# Side-chain swaps in a minibinder against a W-HTH DNA-binding domain protein

Our target is a W-HTH DNA-binding domain protein from unclassified Caudoviricetes.

Target sequence: MTAEDSVISQFIAHEGVELSIVELMSMTCMNRNMVSSSIARIMKGDKLNNLVRTGYGRYTFKPNDDTKIHETAVQRLHRMFNEADSIGLKEIAKELDVHENYVHELISKVRRRHGVKVQRKVIYEVIK

Starting minibinder: QTFEFDEEGGYLRNASGRVLSWRELLRRARAMAEAVIGDPDSELFDDHVAGKIYSVYEEFLASQ

Everything we say about binding rests on computed models of the complex and ratings of their interfaces, with no structure or outcome measured.

## Trial 1: F5→W

We begin with F5→W, in a binder loop, and it is predicted to be damaging. F5 rests against the target's H99, and with tryptophan there, the binder has no reliable placement. Perhaps the larger ring fits poorly beside the histidine. The starting design remains the current lead.

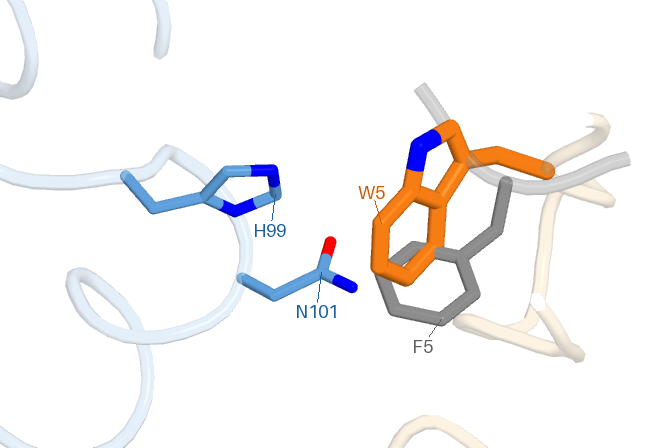
F5→W near target H99 and N101, with the variant overlaid on the earlier pose, the old side chain gray, the new one orange and target residues blue. The close-ups each come from a single predicted structure, whose polar contacts are dashed; the description keeps to bonds found in a majority of the models.

## Trial 2: I53→L

Next comes I53→L in the binder's second helix, a large predicted loss. I53 lies against target Y102, while the leucine variant cannot be docked with confidence. These side chains are equal in size, so this design may depend on where the branch falls.

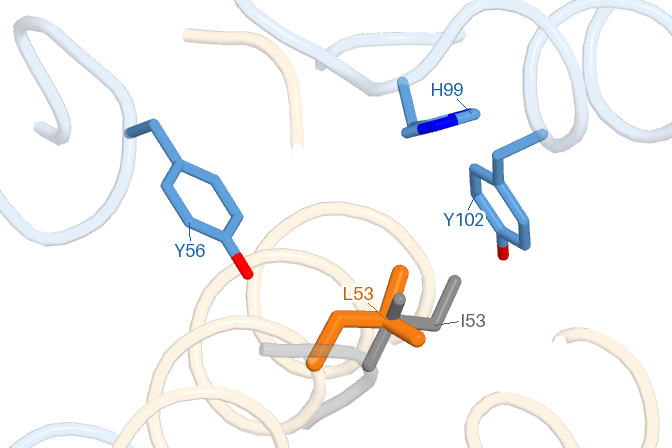
I53→L with target Y56, H99 and Y102.

## Trial 3: W22→Y

In the binder's first helix, W22→Y is expected to reduce affinity sharply. W22 covers target N101 and Y102, and the binding mode becomes uncertain without it. Tyrosine is aromatic too, so what matters may be tryptophan's broader face.

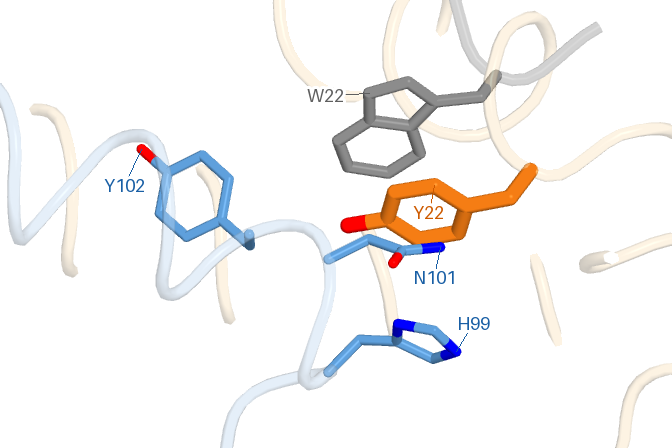
W22→Y with target H99, N101 and Y102.

## Trial 4: I53→A

Back in the second helix, I53→A is predicted to be severely damaging. No convincing complex emerges. Alanine's methyl group probably falls short of target Y102, whose ring isoleucine reaches.

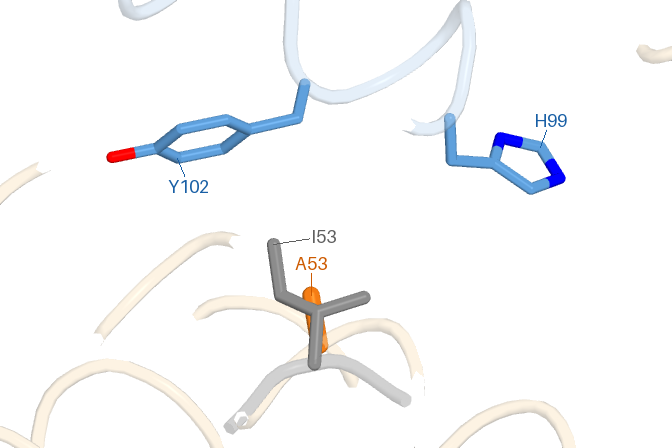
I53→A beside target H99 and Y102.

## Trial 5: I37→L

At the end of the first helix, I37→L gives a predicted gain. I37 makes a backbone hydrogen bond to target K44, whereas leucine only grazes that lysine, and binder Y54 also loses its packing against target Y56. These contacts don't explain the improvement. We carry L37 forward in the current lead.

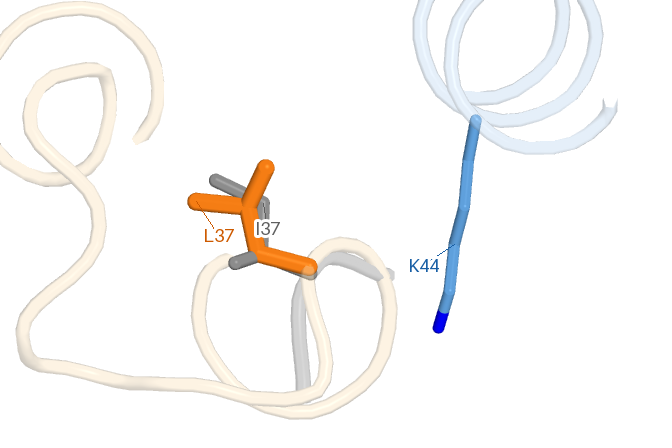
I37→L beside target K44.

## Trial 6: A50→Y

Now take A50→Y in the second helix, which brings a large predicted loss. The alanine nestles against target Y56 and V98, and with tyrosine the binder's position is unresolved. Plausibly this version of the interface cannot make room for the ring.

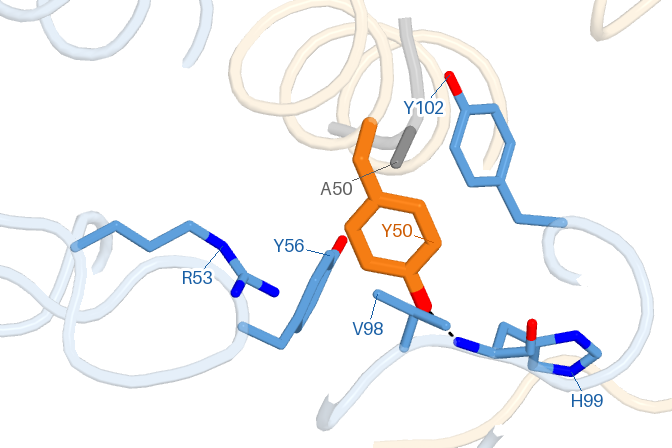
A50→Y among target R53, Y56, V98, H99 and Y102.

## Trial 7: F3→L

F3→L, in the binder's opening loop, is expected to reduce affinity greatly. F3 both leans on target H99 and makes a backbone hydrogen bond to it, but the variant has no dependable fit. Leucine offers the same backbone, which suggests that the flat ring helps seat this loop.

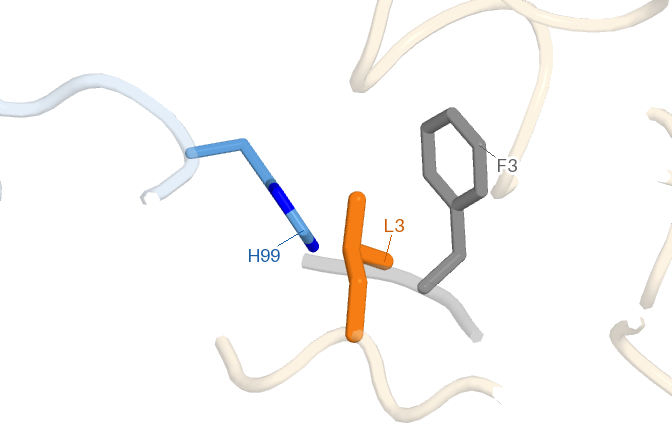
F3→L beside target H99.

## Trial 8: E43→Y

In the loop between the binder's helices, E43→Y is predicted to be highly damaging. E43 merely brushes target T72, yet the swap leaves the whole arrangement in doubt. So faint a contact doesn't account for that, though lost charge or added bulk might.

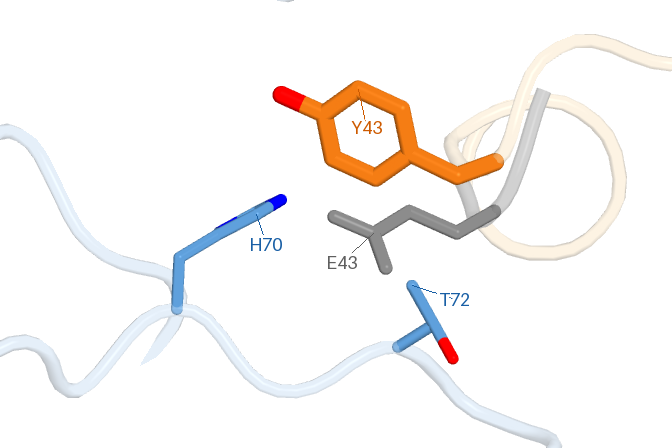
E43→Y near target H70 and T72.

## Trial 9: T2→E, F5→I, E34→R and D47→E

Here T2→E, F5→I, E34→R and D47→E arrive together, for a large predicted loss. In the current lead, loop residues T2 and F5 skim target H99, with F5 also near N101, and E34 in the first helix has no lasting partner. D47, in the second helix, is far more engaged. It fits against target R53, Y56, T72 and A73, with a salt bridge to R53 and a hydrogen bond to the A73 backbone.

The variant cannot be placed reliably. Glutamate's extra carbon might push the acid out of that snug site, but we cannot blame any one swap.

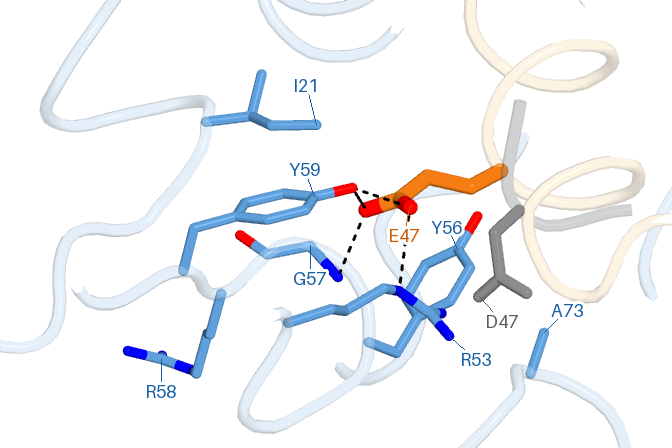
D47→E with target I21, R53, Y56, G57, R58, Y59 and A73.

## Trial 10: W22→E, V36→N, A50→G and G51→A

The combination of W22→E, V36→N, A50→G and G51→A is expected to reduce affinity steeply. On the first helix, W22 meets target N101 and Y102, and V36 meets target S37 and A40. On the second, A50 sits against target Y56 and V98, while G51 lightly touches target R32 and Y56.

No trustworthy pose remains after the swaps. Losing nonpolar surface is a plausible cause, and W22 has already looked sensitive, but the effects are not separated here.

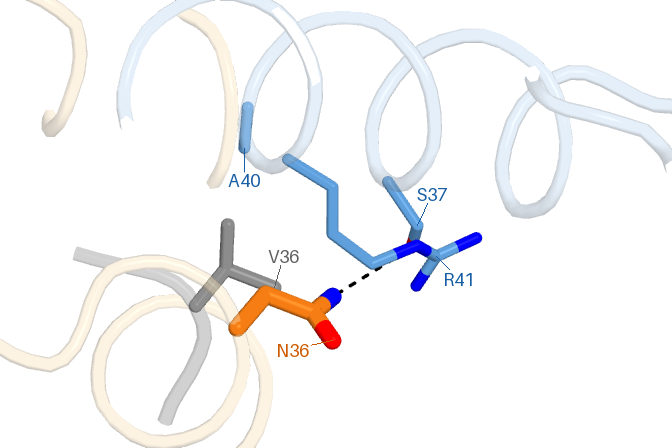
V36→N with target S37, A40 and R41.

## Trial 11: L44→P, I53→L, Y54→I and E58→R

L44→P, I53→L, Y54→I and E58→R all fall in the second helix, and together they are predicted to be very damaging. Beforehand, L44 just reaches target T72 and I53 presses on target Y102. Y54 contacts target R32 and V98 and hydrogen-bonds to the H99 backbone, while E58 forms a salt bridge with that same R32.

Afterward, the docking is uncertain. Proline could disturb the start of the helix, isoleucine lacks tyrosine's hydroxyl, and arginine brings like charges together. Remember, too, that I53→L alone is enough to upset the starting design.

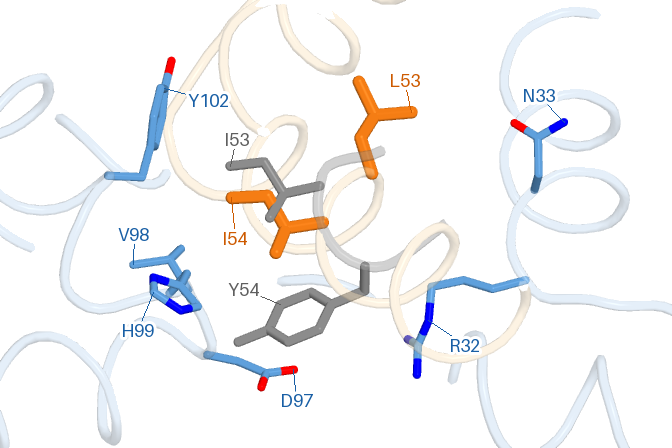
Y54→I and I53→L, overlaid on the earlier pose, with target R32, N33, D97, V98, H99 and Y102.

## Trial 12: D47→S

With D47→S, again in the second helix, we get a heavy predicted loss. Aspartate pairs with target R53 and hydrogen-bonds to the A73 backbone, whereas the serine variant finds no clear seat. Serine is shorter and uncharged, so this site probably needs aspartate's reach, its charge or both.

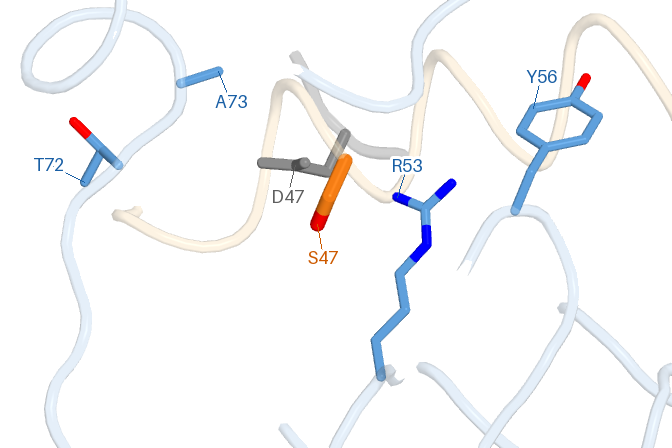
D47→S among target R53, Y56, T72 and A73.

## Trial 13: E58→W

Farther along that helix, E58→W is predicted to be tolerated, with essentially no change. The salt bridge to target R32 disappears, and tryptophan finds no stable partner. Binder D47 also stops packing against target R53, and binder K52 and Y54 lose hydrogen bonds to target N33 and H99, respectively. Apparently this design can spare those interactions. The current lead keeps E58.

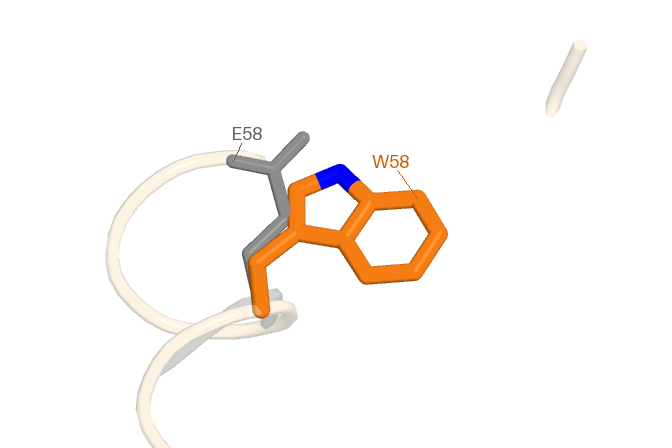
E58→W, with the old binder overlaid on the new pose and no target residue near enough to draw.

## Trial 14: G51→E

G51→E, in the middle of the second helix, is expected to enhance affinity. Glycine hardly reaches target R32 and Y56, but glutamate forms a salt bridge with target R53 and a hydrogen bond to the G57 backbone. The acid seems to suit this positive, polar patch, and replacing glycine may also steady the helix.

Elsewhere, binder V36, L44 and Y54 gain packing against target R41, M43 and Y56, respectively. Binder D47 loses its packing against target R53, and Y54 its bond to the target's H99 backbone. E51 joins L37 in the current lead.

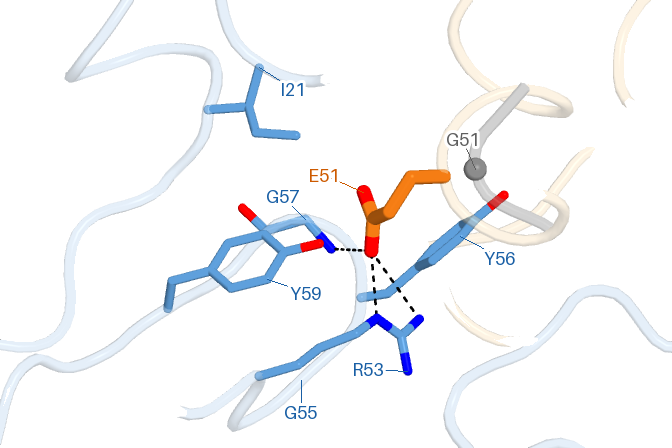
G51→E with target I21, R53, G55, Y56, G57 and Y59.

## Trial 15: A50→Y

We return to A50→Y, now beside E51, and the result is a predicted loss. Where alanine touches only target V98, tyrosine spreads across Y56, V98, H99 and Y102 and hydrogen-bonds to the H99 backbone. Binder D41 and E43 pick up polar links to target R113, and E43 also to Q75, but binder F3 loses its backbone hydrogen bond to H99.

Accommodating the ring may cost more here than it returns. Notice that added contacts need not mean a better design. The current lead keeps A50.

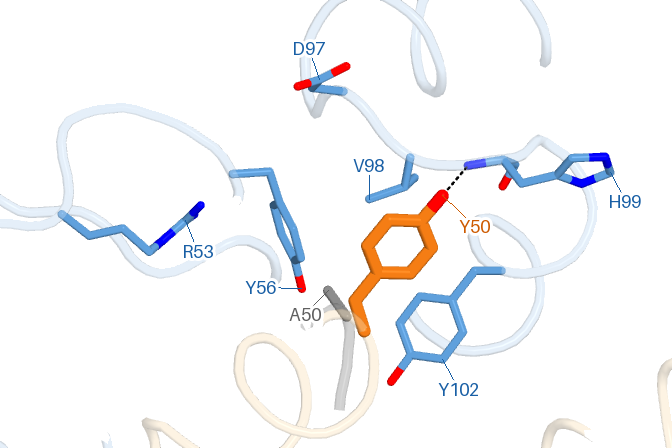
A50→Y with target R53, Y56, D97, V98, H99 and Y102.

## Trial 16: L12→V, L44→E, A50→Y and K52→L

Taken together, L12→V, L44→E, A50→Y and K52→L are predicted to be advantageous. Position 12, in a binder strand, makes no persistent target contact either way. In the second helix, E44 keeps leucine's contact with target M43 and adds a salt bridge to R53. Y50 lies against target Y56, V98 and Y102 and bonds to the H99 backbone. L52 gives up lysine's hydrogen bonds to target N33, S36 and S37, retaining only a glancing touch on N33 and S36.

Binder G9, P40 and D41 gain backbone hydrogen bonds to target N101, K109 and R113, respectively. Meanwhile, binder F3 loses its backbone bond to H99, and binder D46 loses packing and a hydrogen bond with Y102.

Since A50→Y alone is a predicted loss, its companions presumably accommodate it or outweigh its cost. The new salt bridge is a candidate, but no variant isolates it. All four swaps enter the current lead.

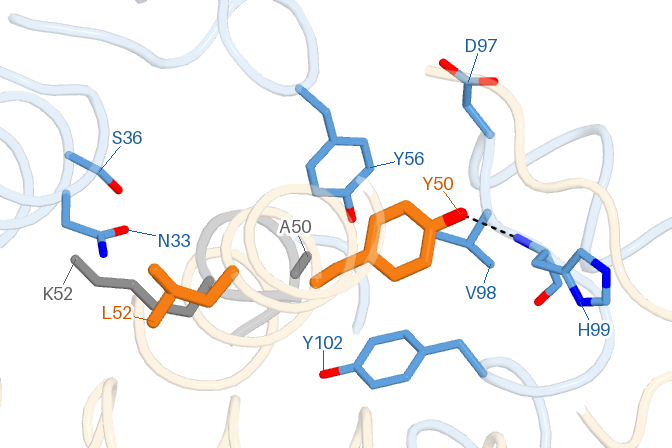
A50→Y and K52→L with target N33, S36, Y56, D97, V98, H99 and Y102.

## Trial 17: I53→L

On this background, I53→L is predicted to be tolerated, leaving things about level. Leucine meets target Y102 from the second helix just as isoleucine does, although binder E44 loses its salt bridge to target R53. Compare that with the large predicted loss in trial 2. An interface with more support elsewhere may forgive a change in branching. The current lead keeps I53.

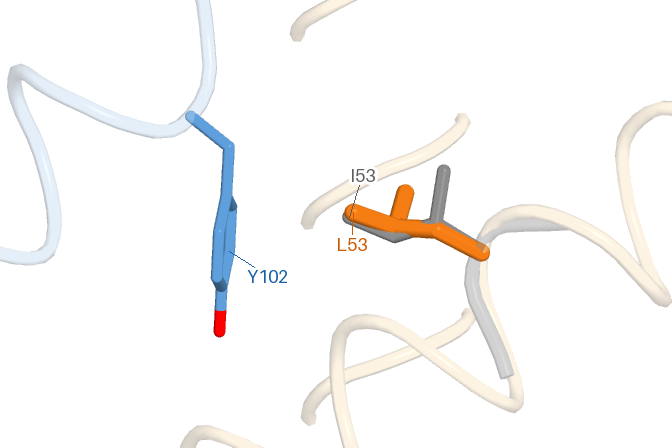
I53→L beside target Y102.

## The design with L12→V, I37→L, L44→E, A50→Y, G51→E and K52→L

Our best design is the one from trial 16. It shows a large predicted gain over the start, and its interface is modelled with confidence.

Final sequence: QTFEFDEEGGYVRNASGRVLSWRELLRRARAMAEAVLGDPDSEEFDDHVYELIYSVYEEFLASQ

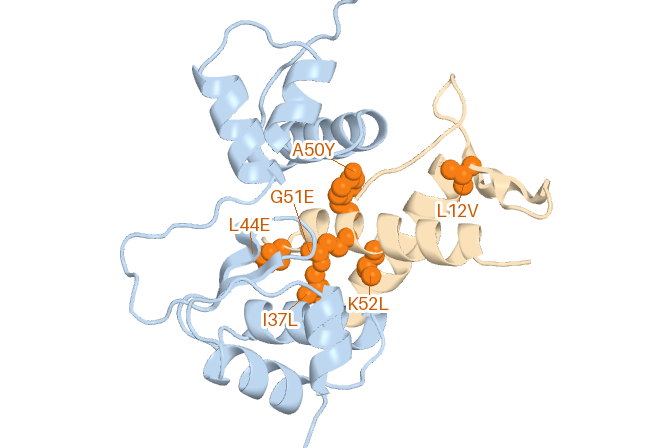
The whole final complex, with the target pale blue, the binder pale orange and side chains that differ from the start as orange spheres.

So what does this target want? First, the predictions favor aromatic and nonpolar cover around its H99, N101 and Y102. The binder supplies phenylalanines at 3 and 5, tryptophan at 22, and the aliphatic L26, V49 and I53. Leucine at 53 is tolerated only in the final design, and tyrosine at 50 is part of a predicted gain only alongside other swaps.

Second, they favor acids around the target's R53, with aspartate at binder position 47, glutamate at 51 and possibly glutamate at 44. They also prefer leucine to isoleucine at 37, for unclear reasons, while the salt bridge from binder E58 looks dispensable.

They argue against shrinking binder W22 or I53, removing the ring of F3, enlarging F5, putting tyrosine in place of E43, or giving up the charge of D47. And since the same swap can fare differently as its neighbors change, each of these preferences is best rechecked in the design that will carry it.